User: How can a nanobody grip a surface where greasy side chains lie among charged ones, given that covering the former risks stripping water from the latter? The target is ribonuclease HI from Oscillospiraceae.

Target sequence: MNAKAYVDGSYNAATRVYGAGAVLFLGGDDKPILLSQSGNHPAFVNSRNVAGEVMAAILVIEACKRIPGLGELTIYYDYAGIECWANGNWRANTILSREYREAVRSLPFKISFRKVKAHSGDLNNEKADRLAKEACGL

Starting nanobody: QVQLQESGGGLVQAGGSLRLSCAASGSTFSKSIAGWYRQAPGKEREFVAAIDKNGYPEYADSVKGRFTISRDNAKNTVYLQMNSLKPEDTAVYYCAVINFLRFNKTYWGQGTQVTVSS

Predicted complex (target, then binder):
């Protein structure tokens, strides 16, 4: 069984809270699992929406670890660090990027990444964006 | 559930040093990320420093070279060594902890006052 997920992040400057949003599909099922969370930890808050994007990717990864027999997860992302930190094309120079890179190592399934085209109107990316905004109070 | 207790604040002359401690209870500290914020009266809360579970630190530009964050996982404690203190370092200092893999919350301490006299 394979999964795909759309991830996005947001940041509320008034409250200094980052938000994570994700839309997860399992095994060709049309009914998604919606994931969201917010945070304000001092190590991450200055990364603004990037903290939300990383948190969303990790939410999906951790959910997928609990699925027996998952073969592959494909993450659809907007922010290049989601792929580039995972594959080593970018150095993980911050606590946030190091935690993310550690979270993607030694997975019991294959992981792959697909960039969402800018302004493509992708409904699942828009839903992930909305979840992220709602999570941080926007 | 994690409870955090800051200590080590106080009054110090400019140019002096203080060492803050934050002791954690009730949860596994060794897998957490710990950090320090500060807030002066009438000002916005400001990031000071953070340290990951492997001891890798990050610092705000305003404190680089003067402050050192460290951790002792055997004691469930994070430290902030503050050297060359300035009056603008005067603030309440808050400890914060998160288990990154859980995402579910940031735990905050009650704060400890640091006052730097000129």

Model: It has to match both shape and polarity across a site made of helices, loops and strands. Every structure and outcome here reflects a computed view of the interface, not a laboratory measurement.

User: What does D52E do in the binder's CDR2?

Model: It is predicted to be strongly deleterious. D52 rests against target I95, close to the like-charged target E99. A longer acid might worsen that repulsion, but the variant has no reliable placement to inspect.

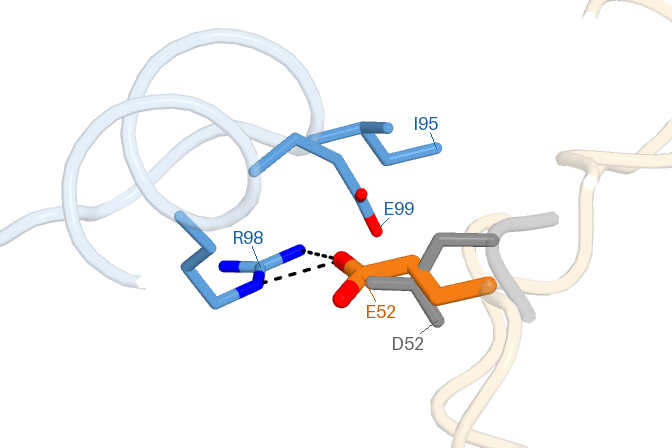
D52E near target I95, R98 and E99, with the old side chain gray, the new one orange and target residues blue. Throughout, dashed lines are the polar contacts of just the one model drawn; the text counts only contacts that most of the models share.

User: How about A34G, A50S and F100M, one in each CDR?

Model: Predicted affinity decreases sharply. In the starting design, A34 has no consistent partner, A50 touches target A43, and F100 lies among target F44, I58, L96 and E99. The variant does not dock convincingly, and no single mutation can be blamed.

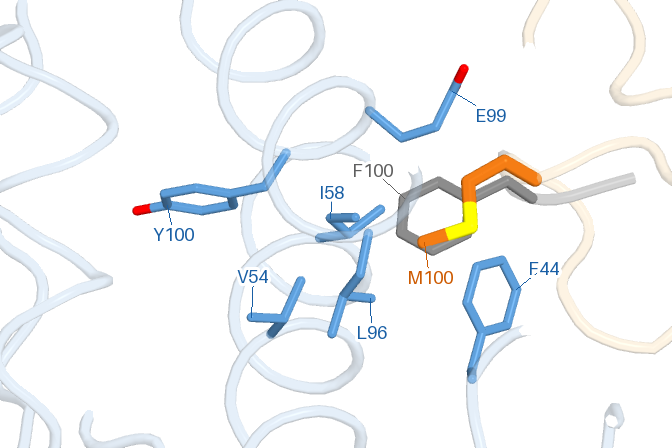
F100M among target F44, V54, I58, L96, E99 and Y100.

User: And Y56I, in CDR2?

Model: This is predicted to be beneficial and becomes the running best. Isoleucine keeps tyrosine's contact with target R98 but loses its hydrogen bond to the target N93 backbone. Binder F100 meanwhile trades target L96 for V54 and Y100, so the benefit may be indirect.

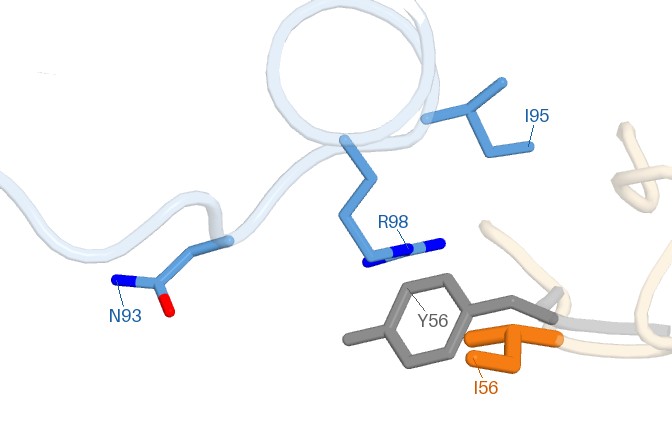
Y56I beside target N93, I95 and R98.

User: What if K53R in CDR2 joins F103N and N104F in CDR3?

Model: The combination is predicted to be highly deleterious. Beforehand, K53 forms salt bridges with target E99 and E102, F103 covers target Q37, M55, I58 and L59, and N104 grazes Q37. Losing the ring at 103 could be costly, but the variant's placement is uncertain and the mutations' effects cannot be separated.

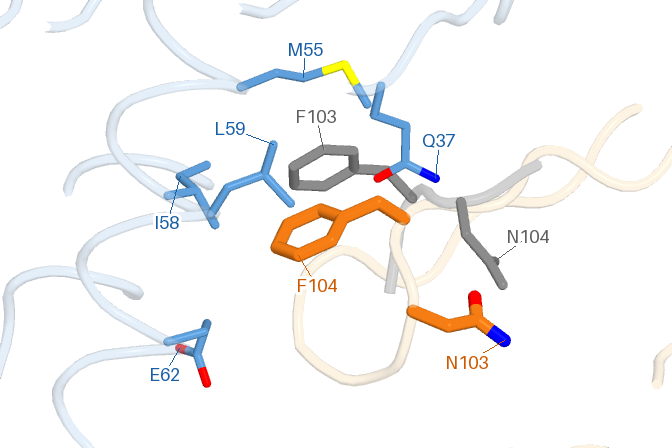
N104F and F103N with target Q37, M55, I58, L59 and E62.

User: What about E58V in CDR2, with A96V and F100K in CDR3?

Model: Predicted affinity decreases greatly. In the running best, E58 meets target T94 and I95, hydrogen-bonding to the latter's backbone, A96 touches target P42, and F100 occupies a largely nonpolar patch. Burying lysine there is a plausible penalty, though three simultaneous mutations and no dependable structure leave that unproven.

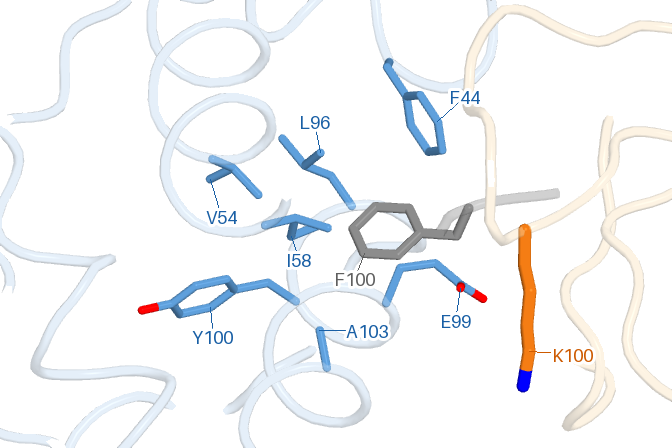
F100K among target F44, V54, I58, L96, E99, Y100 and A103.

User: How does K53R fare alone?

Model: It is predicted to be deleterious. Arginine keeps the salt bridge to target E99 but loses the one to E102, and binder I98 loses a backbone hydrogen bond to target H41. Equal charge apparently does not guarantee equal geometry in this setting.

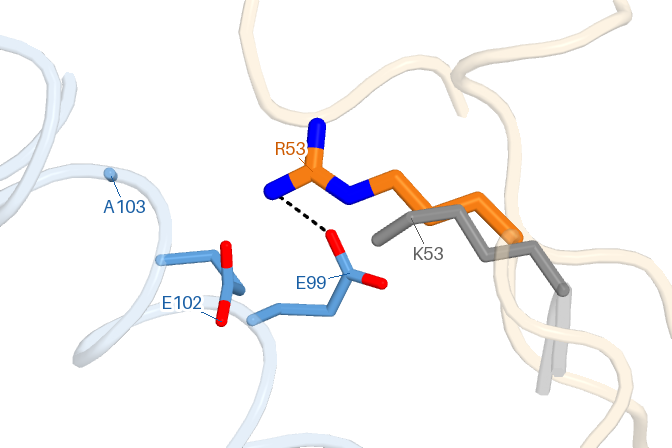
K53R near target E99, E102 and A103.

User: Back at binder position 56, what does I56F do?

Model: Predicted affinity increases, and F56 is carried forward. Where isoleucine reaches only target R98, the ring also lies against N93 and T94. Its broad face may suit this target loop, although binder I33 and I98 lose backbone hydrogen bonds to target H41.

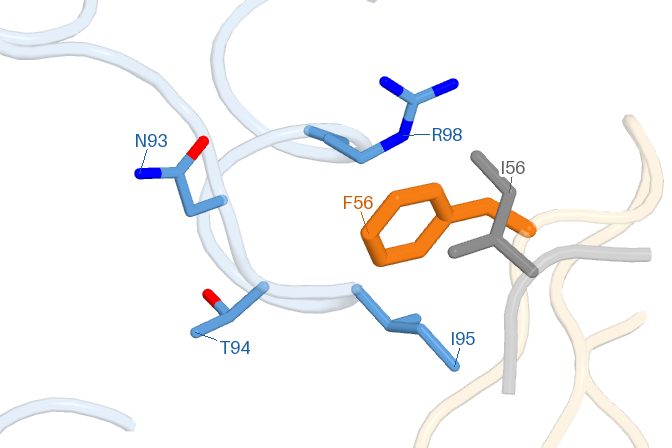
I56F beside target N93, T94, I95 and R98.

User: And N104F by itself in CDR3?

Model: The mutation is predicted to be beneficial and joins the running best. Asparagine only brushes target Q37, whereas phenylalanine nestles among target Y18, F44, M55 and L96, probably shielding nonpolar surface from water. Its earlier appearance with K53R and F103N shows how a combination can conceal a useful mutation.

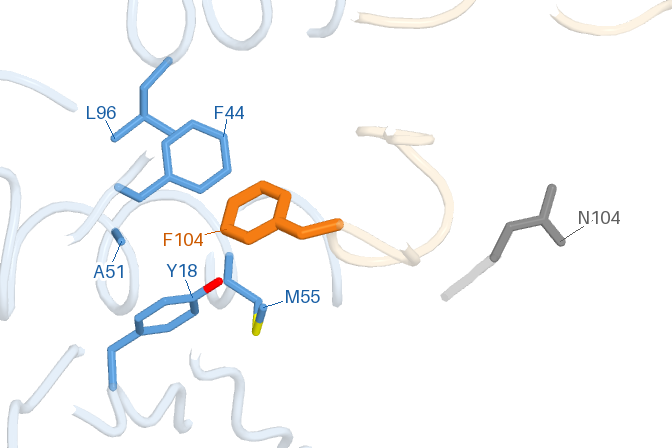
N104F with target Y18, F44, A51, M55 and L96, the old binder overlaid on the new pose.

User: What happens with N54D in CDR2?

Model: It is predicted to be neutral, so N54 stays. Asparagine hardly reaches target E102, and aspartate puts a like charge nearby. Water may screen that repulsion at the interface's edge.

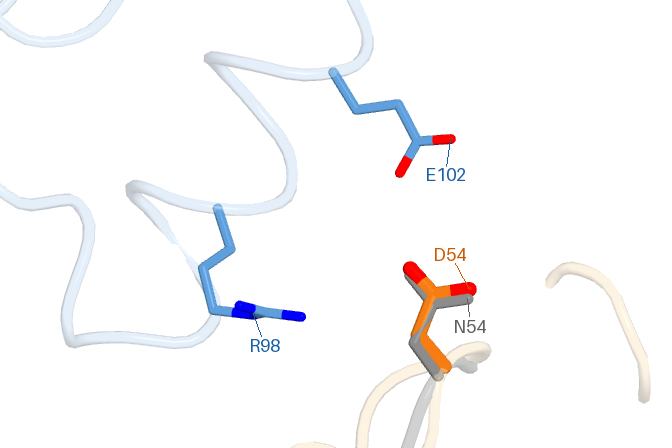
N54D near target R98 and E102.

User: How does F56Q compare?

Model: Predicted affinity decreases. Glutamine retains target R98 but gives up N93 and T94, supporting the idea that a ring's coverage of this loop is useful.

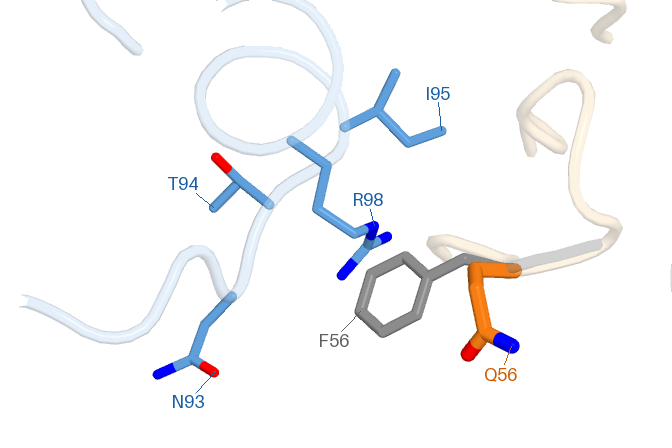
F56Q beside target N93, T94, I95 and R98.

User: What about A34P in CDR1, with D52N and K53R in CDR2?

Model: Predicted affinity increases substantially, and all three enter the running best. D52 has a salt bridge with target R98 but sits near the negative E99; N52 instead hydrogen-bonds to E99. R53 only skims target E99 and E102, losing lysine's salt bridges, and position 34 still has no regular partner. Replacing repulsion with a hydrogen bond is an attractive explanation, but no variant isolates it.

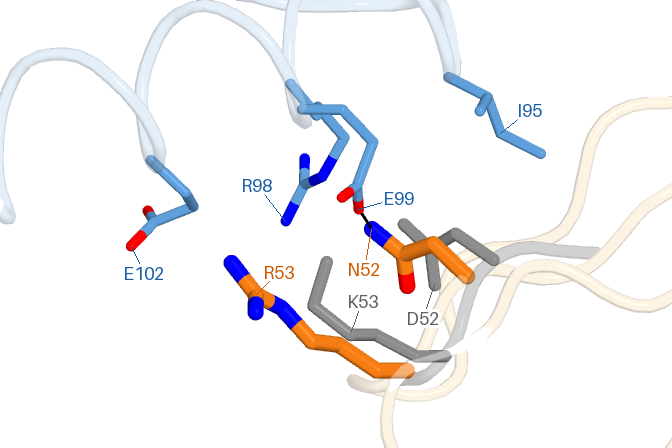
D52N and K53R with target I95, R98, E99 and E102.

User: Within CDR3, what do I98L, F100I and F103G do together?

Model: They are predicted to be severely deleterious, and the binder shifts. L98 still meets target H41 and F44, but I100 keeps only target E99, losing F44, I58, L96 and Y100. G103 makes a backbone hydrogen bond to target Q37 but has no side chain to cover I58, L59 and E62. Lost nonpolar contact is the likely cost.

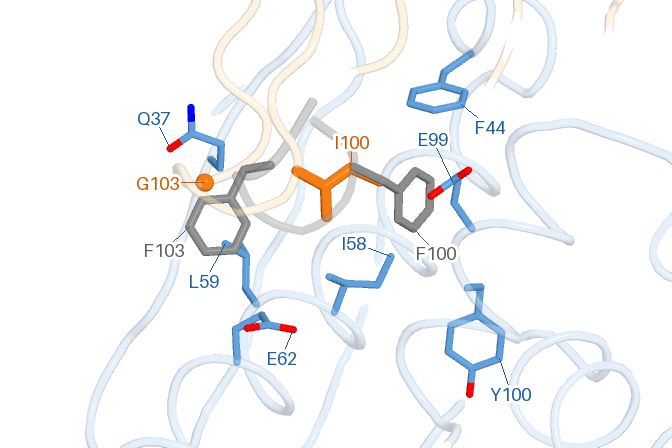
F100I and F103G with target Q37, F44, I58, L59, E62, E99 and Y100.

User: What if F56Y restores the original tyrosine?

Model: Predicted affinity is essentially unchanged, and F56 remains. Both rings contact target N93, T94 and R98, and tyrosine's added hydrogen bond to the N93 backbone brings no evident gain. Since tyrosine trails isoleucine in the starting design, its value seems to depend on the surrounding sequence.

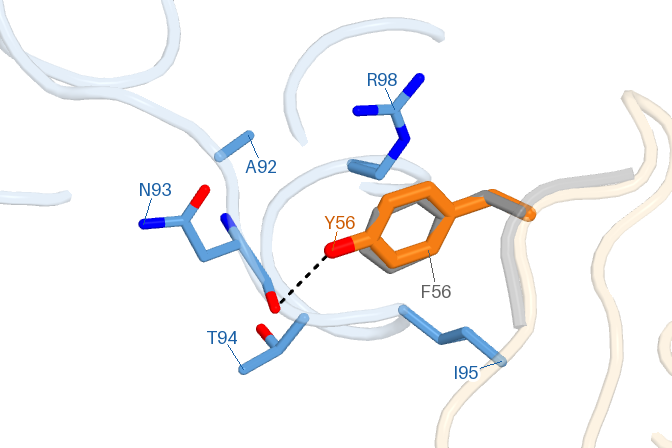
F56Y beside target A92, N93, T94, I95 and R98.

User: And N52K, in the same loop?

Model: Lysine is predicted to be strongly deleterious. It replaces the hydrogen bond to target E99 with salt bridges to E99 and E102, but also approaches the positive target R98. Binder F56 loses target T94, and binder F104 loses target L96. Repulsion and extra length may outweigh the new ion pairs.

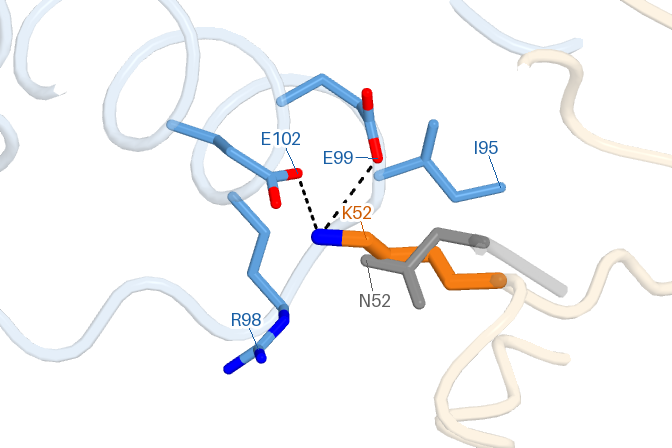
N52K near target I95, R98, E99 and E102.

User: Next door, what does R53Q do?

Model: The prediction is neutral, leaving R53 in place. Arginine's marginal contact with target E99 and E102 disappears with glutamine, suggesting that this position now contributes little.

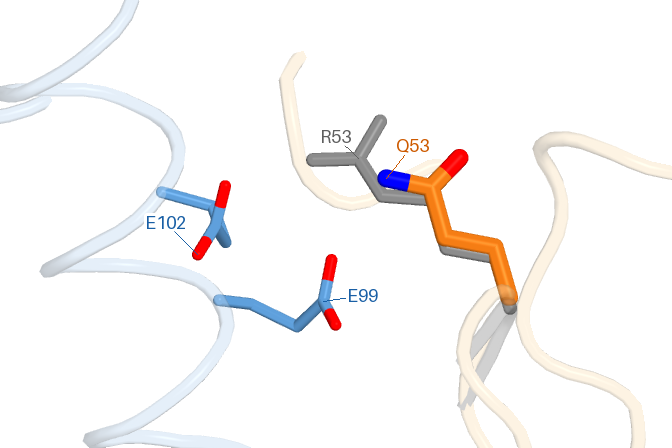
R53Q near target E99 and E102.

User: How does F100I behave on its own?

Model: Predicted affinity decreases steeply. Isoleucine keeps target F44 and E99 but loses I58, L96 and Y100, while binder L101 also parts from target I58. Hydrophobicity alone seems insufficient without the ring's reach and shape.

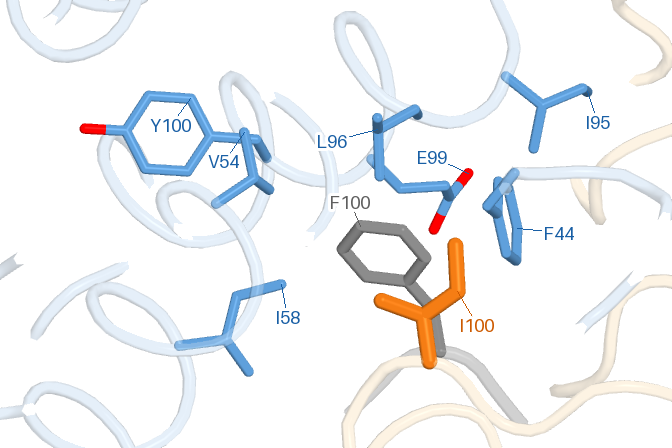
F100I among target F44, V54, I58, I95, L96, E99 and Y100.

User: What about the opposite exchange nearby, I98F?

Model: That is predicted to be deleterious. Both side chains touch target H41 and F44, but binder F104 loses target L96. The larger ring may disturb its neighbours, though the contacts do not clearly explain the result.

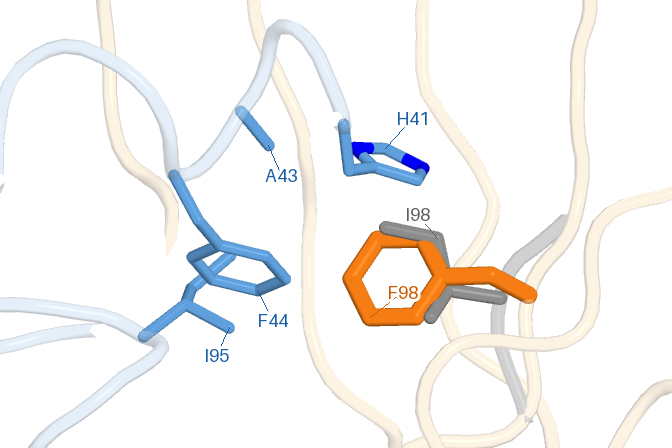
I98F with target H41, A43, F44 and I95.

User: And E58Y in CDR2, with R102I and T106N in CDR3?

Model: A large decrease in affinity is predicted. Y58 gains target R98 and a hydrogen bond to E99 but loses glutamate's bond to the target I95 backbone. N106 hydrogen-bonds to target N40 instead of H41, and position 102 has no stable contact either way. Binder framework residue F47 also leaves target P42 and A43. The cost cannot be assigned to one mutation.

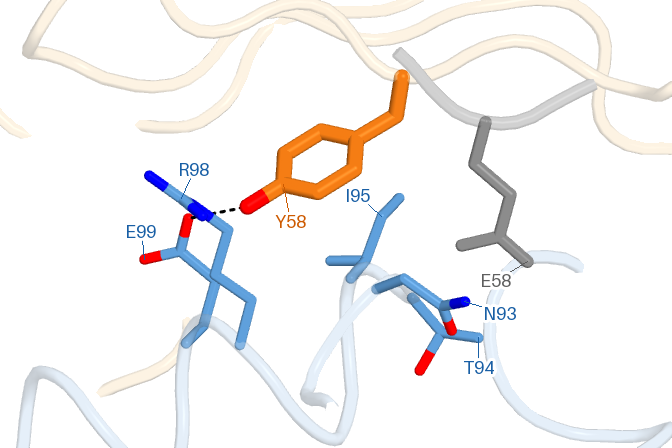
E58Y beside target N93, T94, I95, R98 and E99.

User: Which design comes out best overall?

Model: The one carrying A34P, D52N, K53R, Y56F and N104F. Its predicted affinity is far above that of the start, and its interface is modelled with confidence.

Final nanobody: QVQLQESGGGLVQAGGSLRLSCAASGSTFSKSIPGWYRQAPGKEREFVAAINRNGFPEYADSVKGRFTISRDNAKNTVYLQMNSLKPEDTAVYYCAVINFLRFFKTYWGQGTQVTVSS

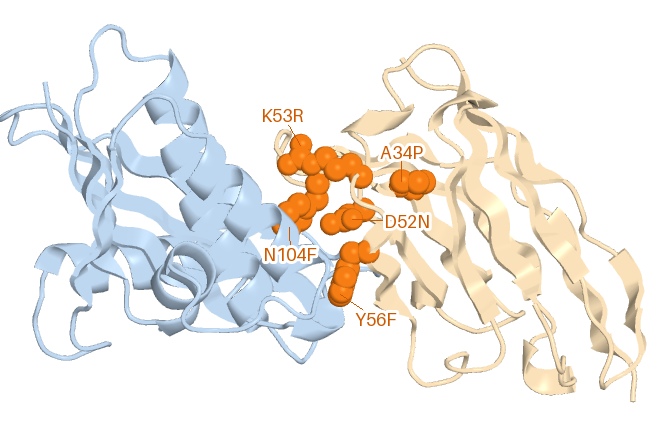
The final complex, with the target pale blue, the binder pale orange and side chains that differ from the start as orange spheres.

User: So what does this target want from a binder?

Model: The predictions favor aromatic CDR3 side chains over the target's nonpolar patch: F100 against target F44, I58, L96 and Y100, F103 against I58 and L59, and F104 against Y18, F44, M55 and L96. Single mutations support F100 and F104, while the case for F103 rests on combinations. Binder Y37, F47, I98 and T106 cover the target loop from H41 to F44, with isoleucine preferred over phenylalanine at 98.

In CDR2, they favor phenylalanine or tyrosine at 56 and, with less direct evidence, a compact neutral hydrogen-bond donor at 52 facing target E99, plus glutamate at 58 bonding to the target I95 backbone. They argue against removing the CDR3 rings or placing long charged side chains at 52, where the target's adjacent R98 and E99 offer a repulsive neighbour to either charge.